# A nanobody against a deltaproteobacterial nucleotidyltransferase domain

A phenylalanine on a helix marks this site on a polymerase beta nucleotidyltransferase domain-containing protein from unclassified Deltaproteobacteria. A second helix, a loop and a short strand lie nearby. All structures and binding effects described here come from calculation, not experiment.

Target sequence: MDAMKDRFISPETRRSIADMARKRGLSLVVLFGSVAANAARPDSDIDIAVKFGDGDSGLPRILEVQEEISGLFQGREVDLSVLDRADPLFMKKIAEQCEFLYAEPGEAAAFLLTAFRRYQDHRKYLDMEREFAADYVKRIAS

Starting nanobody: DVQLVESGGGLVQPGGSLRLSCAASESGFIGHGMAWYRQGPGEQRELVAVIINGNETYYADSVKGRFTISRDNAKNMVYLLMSNLRPEDTAVYYCNRIMRDPWGQGTQVTVSS

Backbone model:
């Protein structure tokens, strides 16, 4: 057996993830973190983020996905995150080192483009806050 | 950290082709996702093409089917093959790791009749 397959997701598991994604209405399933970077140890947790196609990320749907996806990775802990509620810095973290396990047409590209746009806008906001705070400090100190 | 130098831009007629190159100073982008960005006159920077660790590629809708990103890890090179160029592709093109600000001067692509 290929030792690389034991550390990563088998073709059979990939097919099961795709089947689950279709059944549960997920538009995107993203592997990220150390496993996606080929830096995981055999006992590493598996970091997975999901996006719901209709935008309904209520707790019952999240729990159903969590239960089913945990069953697909028996013997390893799965850390599930929901992209529907991710802030720009978390989206950036995911996009930096990711692998798409399931994606409806156009969704992987849309995620990467959205992550970049949100990060770019977030940086502009932070730059404006720093400039405002610096001007305020100058006025007070004078 | 890694020095990146873009090259291969120029003036080209609509419908023409160009191949952009991105050279890293060392093996600094091996194991990382890489991207091409562009910024047109008076526009915000946009992500154009991405190649991730599994060599899977993704493109903005505006360039899909016309542009191809690739890499040669042995040479520390990333490429963007641009075909069927349009005036709207006129921009300064930059490369970097995914989700990082461009560090280089970029390379100008001008598509004009």
């Amino acid at each position: 057996m290929d030792a690389m397959k034991d550390r990563f997701i088998s073709p059979e598991t990939r097919r099961s993830i795709a089947d689950m994604a279709r059944k549960r209405g997920l538009s995107l399933v993203v592997l990220f973190g150390s496993v996606a970077a080929n830096a995981a140890r055999p006992d590493s947790d598996i970091d997975i983020a999901v996006k719901f196609g209709d935008g309904d990320s209520g707790l019952p749907r999240i729990l159903e996905v969590q239960e089913e996806i945990s069953g697909l990775f028996q013997g390893r802990e799965v850390d599930l995150s929901v992209l529907d509620r991710a802030d720009p810095l978390f989206m950036k973290k995911i996009a930096e080192q990711c692998e798409f396990l399931y994606a409806e047409p156009g969704e992987a590209a849309a995620f990467l483009l959205t992550a970049f746009r949100r990060y770019q806008d977030h940086r502009k906001y932070l730059d404006m806050e720093r400039e405002f705070a610096a001007d305020y400090v100058k006025r007070i100190a004078s | 950290d890694v020095q990146l130098v873009e090259s291969g831009g120029g003036l080209v007629q609509p419908g023409g082709s160009l191949r952009l190159s991105c050279a890293a100073s060392e093996s600094g982008f091996i194991g990382h996702g890489m991207a091409w960005y562009r910024q047109g006159p008076g526009e915000q920077r946009e992500l154009v093409a991405v190649i991730i660790n599994g060599n899977e590629t993704y493109y903005a809708d505006s360039v899909k089917g016309r542009f191809t990103i690739s890499r040669d890890n042995a040479k520390n090179m990333v490429y963007l093959l641009m075909s069927n160029l349009r005036p709207e592709d006129t921009a300064v093109y930059y490369c970097n790791r995914i989700m990082r600000d461009p560090w280089g001067q970029g390379t100008q692509v001008t598509v004009s009749s």

Numbering is sequential along each chain, not by an antibody scheme. The binder's framework residues Y37 and L47 start against that phenylalanine, target F116. Each variant is built on and compared with the best design so far, the incumbent.

## CDR2 and the target strand

The first variant changes binder E to Q at position 56 and Y to D at position 58. E56 grazes target F100, while Y58 rests on target F100, A108, A109 and L112. The result is a large predicted loss, with no reliable placement of the binder. Putting a charge against this nonpolar patch is a plausible cause, though the substitutions are not separated here.

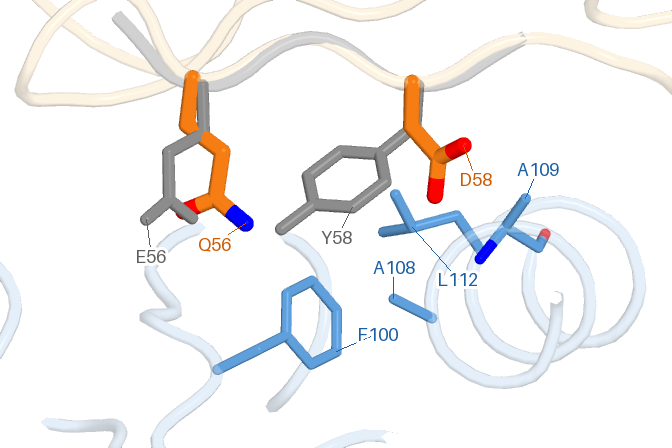
Y to D at position 58 and E to Q at position 56 are overlaid on the earlier pose near target F100, A108, A109 and L112, with old side chains gray, new ones orange and target residues blue. In every panel, a dashed line is a polar contact in that particular model; the description keeps to bonds found in a majority of the models.

The next combines I to L at position 52 with N to T at position 53. I52 lies against target F100, and N53 brushes target A36 and A37. Predicted affinity increases, and this variant becomes the incumbent. L52 still meets F100, T53 lightly touches target K5 and A36, and binder L47 leaves target L112. These contacts do not explain the gain.

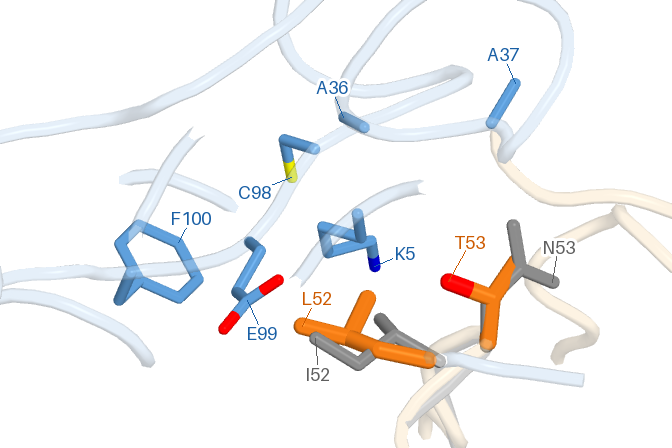
I to L at position 52 and N to T at position 53 appear with target K5, A36, A37 and C98 to F100.

## CDR3, CDR1 and the space between the helices

In CDR3, I to F at position 98 replaces a side chain that only skims target A95 and E96. This is predicted to boost binding greatly and is carried forward. F98 contacts target A95, L112 and F116, so the larger ring probably bridges nonpolar surfaces on the two helices. In CDR1, H32 now rests on target Q97 and G33 forms a backbone hydrogen bond with target E96. Binder Q44 leaves target K124, and binder R45 nears the similarly charged target R123.

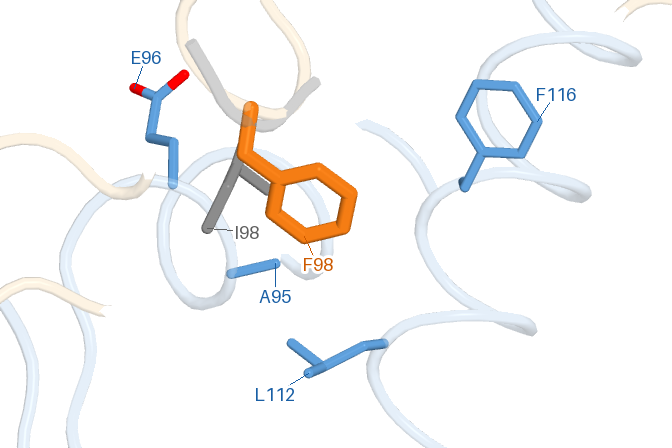
I to F at position 98 is shown with target A95, E96, L112 and F116.

Another variant pairs G to D at position 33 with R to G at position 100. G33 makes the backbone bond just described, and binder R100 forms a salt bridge with target E96 while lying near target K92. Predicted affinity decreases. D33 keeps the backbone bond, contacts target E96 and Q97 and bonds to the target C98 backbone, but G100 holds no stable contact and H32 leaves Q97. Losing the salt bridge while placing an acid beside E96 may outweigh the additions.

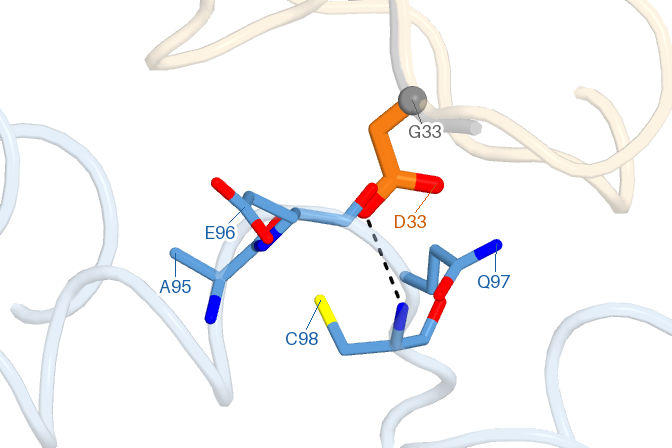
G to D at position 33 is shown with target A95 to C98.

## The nonpolar surface around target L112

L to F at position 52 is tested with F to P at position 98. In the incumbent, L52 contacts target C98, F100 and L112, while F98 spans target A95, L112 and F116. The pair is predicted to diminish binding sharply, and the pose becomes uncertain. Proline cannot match the ring's reach, and phenylalanine may crowd position 52.

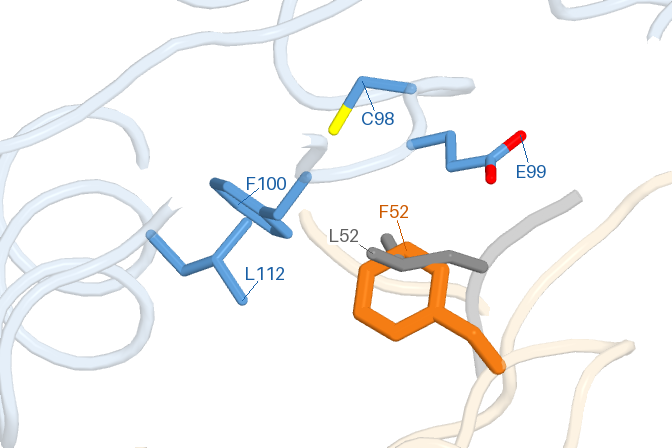
L to F at position 52 appears with target C98, E99, F100 and L112.

H to S at position 32, with F to N at position 98, alters the residues resting on target Q97 and on target A95, L112 and F116, respectively. A large predicted loss follows, without a dependable pose. Small polar side chains probably cover these surfaces less well than rings.

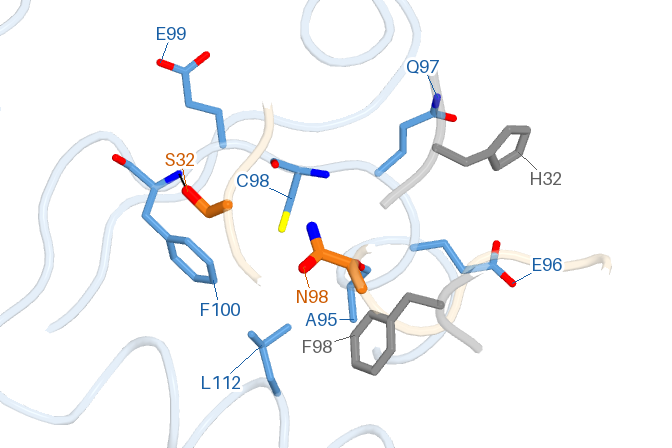
F to N at position 98 and H to S at position 32 appear with target A95 to F100 and L112.

The following variant carries I to Q at position 30 and L to G at position 52. I30 grazes target M1, and L52 sits against target C98, F100 and L112. Predicted affinity decreases steeply. Q30 still grazes M1, whereas G52 has no lasting contact. Binder T53 trades its bond to the target C98 backbone for one to target K5. The gap left by the leucine is the likelier cause.

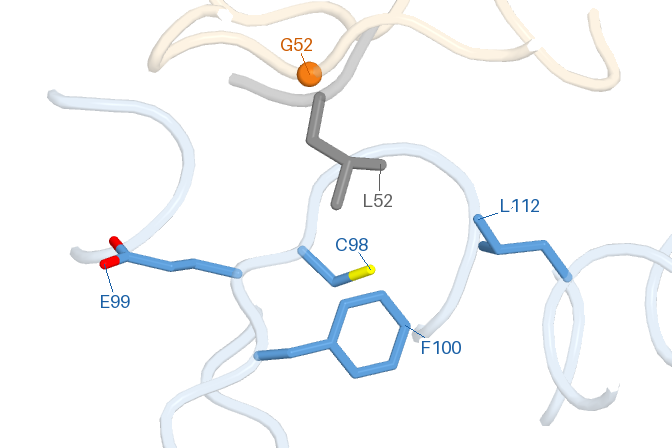
L to G at position 52 is shown with target C98, E99, F100 and L112.

T to I at position 53 accompanies F to L at position 98. T53 hydrogen-bonds to the backbone of target A36 and C98, and F98 contacts target A95, L112 and F116. Together they are predicted to diminish binding. I53 rests on target A37 and Q97 but lacks a hydroxyl, and L98 only brushes target A95, E96 and L112. Binder L52 and M99 also lose target L112 and Y119, respectively. Both the missing bonds and the looser packing may contribute.

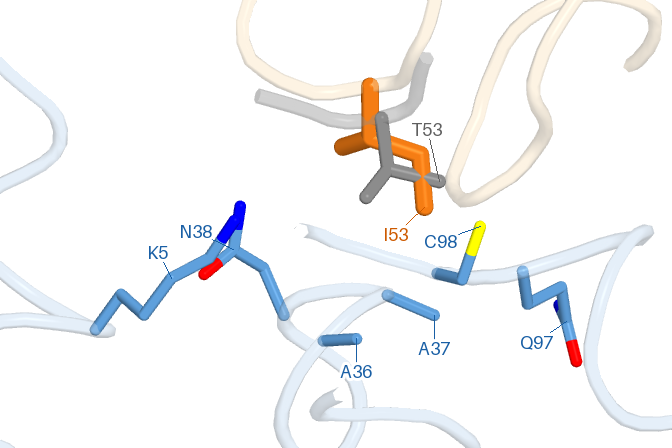
T to I at position 53 appears with target K5, A36 to N38, Q97 and C98.

Y to D at position 58 is then tested alone, replacing the ring that covers target F100, A108, A109 and L112. The predicted loss is large. D58 retains only A109, and binder V50 loses target L112. An acid appears to be a poor cover for this patch, which could also account for the first variant's result.

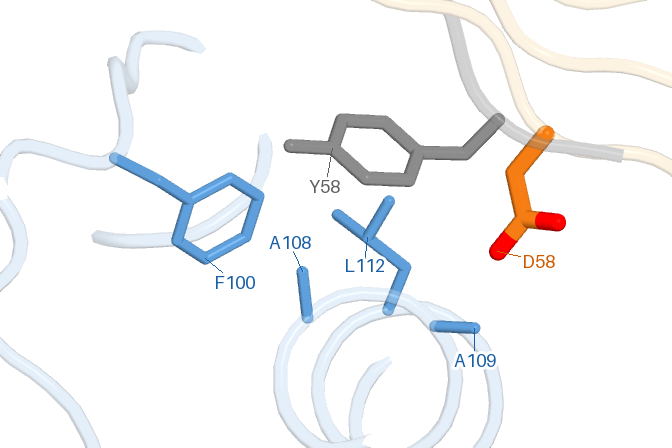
Y to D at position 58 is shown with target F100, A108, A109 and L112.

## The strand edge and the preceding loop

L to R at position 52 and T to K at position 53 replace, respectively, a residue touching target C98, F100 and L112 and one bonded to the target A36 and C98 backbone. Predicted affinity decreases. R52 bonds to the C98 backbone and contacts C98 and F100, but misses L112, and K53 merely grazes target N38. Binder G31, H32 and G33 lose their hold on target E96 and Q97, suggesting that the long, charged side chains unsettle neighboring CDR1.

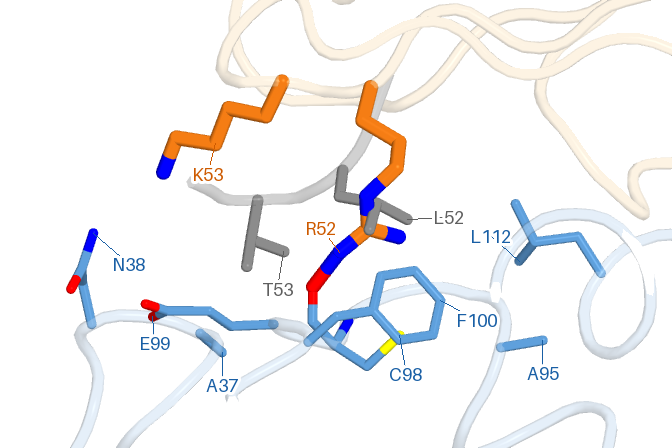
L to R at position 52 and T to K at position 53 appear with target A37, N38, A95, C98 to F100 and L112.

L to P at position 52 comes with F to I at position 98. Both outgoing residues touch target L112, with L52 also on target C98 and F100, and F98 on target A95 and F116. This variant is predicted to diminish binding greatly. P52 keeps only C98, and I98 reaches only target A95 and E96. Binder L47 regains L112 and T53 forms a backbone bond with C98, but these apparently cannot offset the lost nonpolar contact.

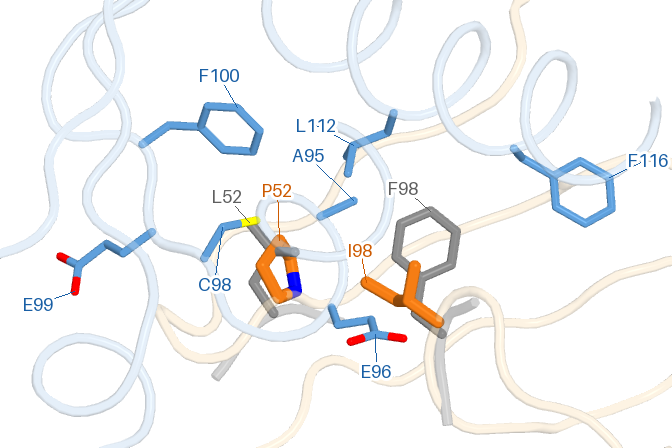
F to I at position 98 and L to P at position 52 appear with target A95, E96, C98 to F100, L112 and F116.

G to N at position 33 and R to P at position 100 alter the binder's backbone partner and salt-bridge partner for target E96. Predicted affinity decreases markedly. N33 keeps the backbone bond, rests on E96 and bonds to the target A95 backbone, while P100 contacts target F116. The salt bridge is gone, as are the contacts of V50 with target L112 and T53 with target C98. Since both variants at these positions change both residues, neither substitution can be singled out.

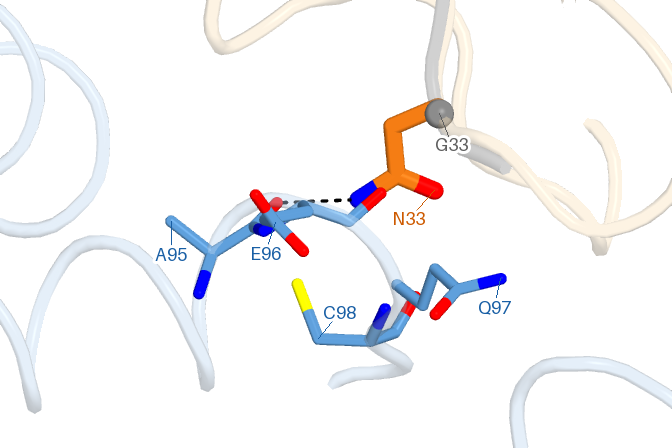
G to N at position 33 is shown with target A95 to C98.

## Contacts around target F100 and F116

E to Y at position 56 is combined with F to N at position 98. E56 skims target F100, and F98 lies on target A95, L112 and F116. There is a large predicted loss, and no trustworthy pose emerges. The earlier N98 variant behaves similarly, which points toward the missing phenylalanine and says little about Y56.

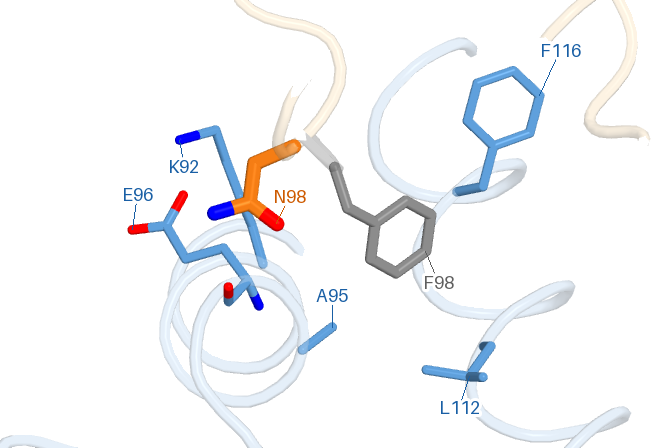
F to N at position 98 is overlaid on the earlier pose with target K92, A95, E96, L112 and F116.

V to W at position 50 and F to W at position 98 enlarge residues that both touch target L112, with F98 also meeting target A95 and F116. Predicted affinity decreases sharply, and the binder's position is unresolved. Two tryptophans may overfill this space, although neither is tested alone.

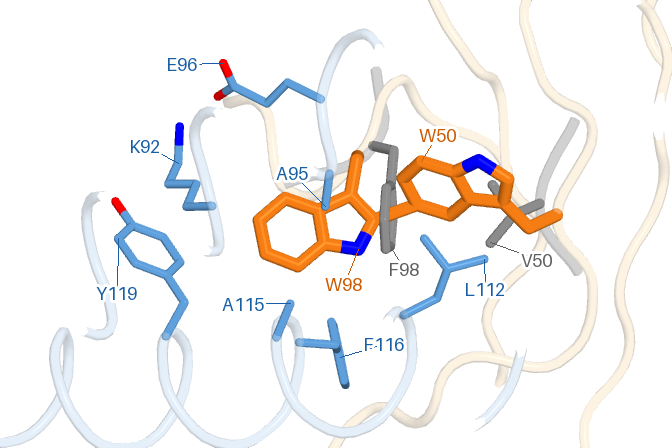
F to W at position 98 and V to W at position 50 appear with target K92, A95, E96, L112, A115, F116 and Y119.

E to Q at position 56 is paired with M to L at position 99. E56 grazes target F100, while M99 contacts target K92, E96, A115, F116 and Y119. This yields a predicted gain and a new incumbent. Q56 rests on F100 and hydrogen-bonds to its backbone, and L99 keeps the methionine's partners except E96. An amide can donate a hydrogen bond where a carboxylate cannot, which may help, but the gain belongs to the pair.

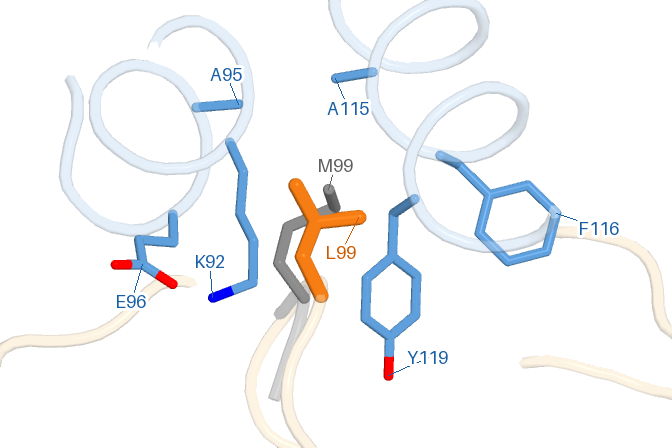
M to L at position 99 is shown with target K92, A95, E96, A115, F116 and Y119.

## What the target favors

This last incumbent is the best design overall, carrying L52, T53, Q56, F98 and L99. Its modelled interface is confident, and its predicted gain over the start is large.

Final nanobody: DVQLVESGGGLVQPGGSLRLSCAASESGFIGHGMAWYRQGPGEQRELVAVILTGNQTYYADSVKGRFTISRDNAKNMVYLLMSNLRPEDTAVYYCNRFLRDPWGQGTQVTVSS

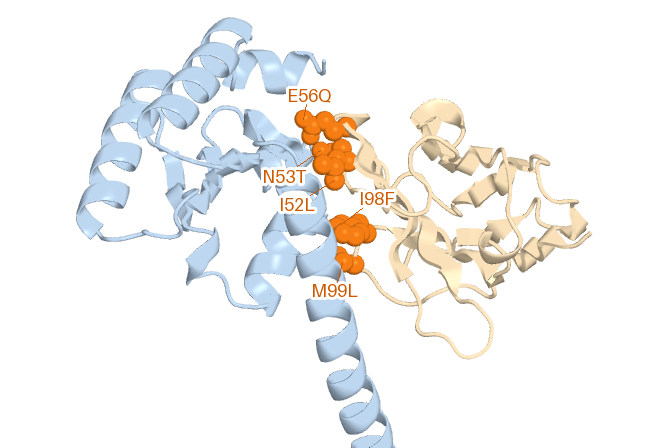
The final complex shows the target in pale blue, the binder in pale orange and the side chains that differ from the start as orange spheres.

The predictions favor close nonpolar coverage of target A95, F100, L112 and F116. The clearest evidence supports binder F98 between the helices and Y58 over target F100, A108, A109 and L112, since each position is tested alone. Medium-sized aliphatic residues appear to suit positions 50, 52 and 99, with framework Y37 and L47 on target F116.

Around this core, the favored design uses neutral polar side chains, T53 and Q56, to bond to exposed target backbone. Binder G31 to G33 lie along target E96 and Q97, and binder R100 and D101 form salt bridges with target E96 and R123, respectively.

The predictions argue against an acid at position 58 and a smaller side chain at 98. On evidence from paired substitutions only, they also disfavor tryptophans at 50 and 98, glycine, proline or phenylalanine at 52, basic residues at 52 and 53, and replacing G33 and R100 together.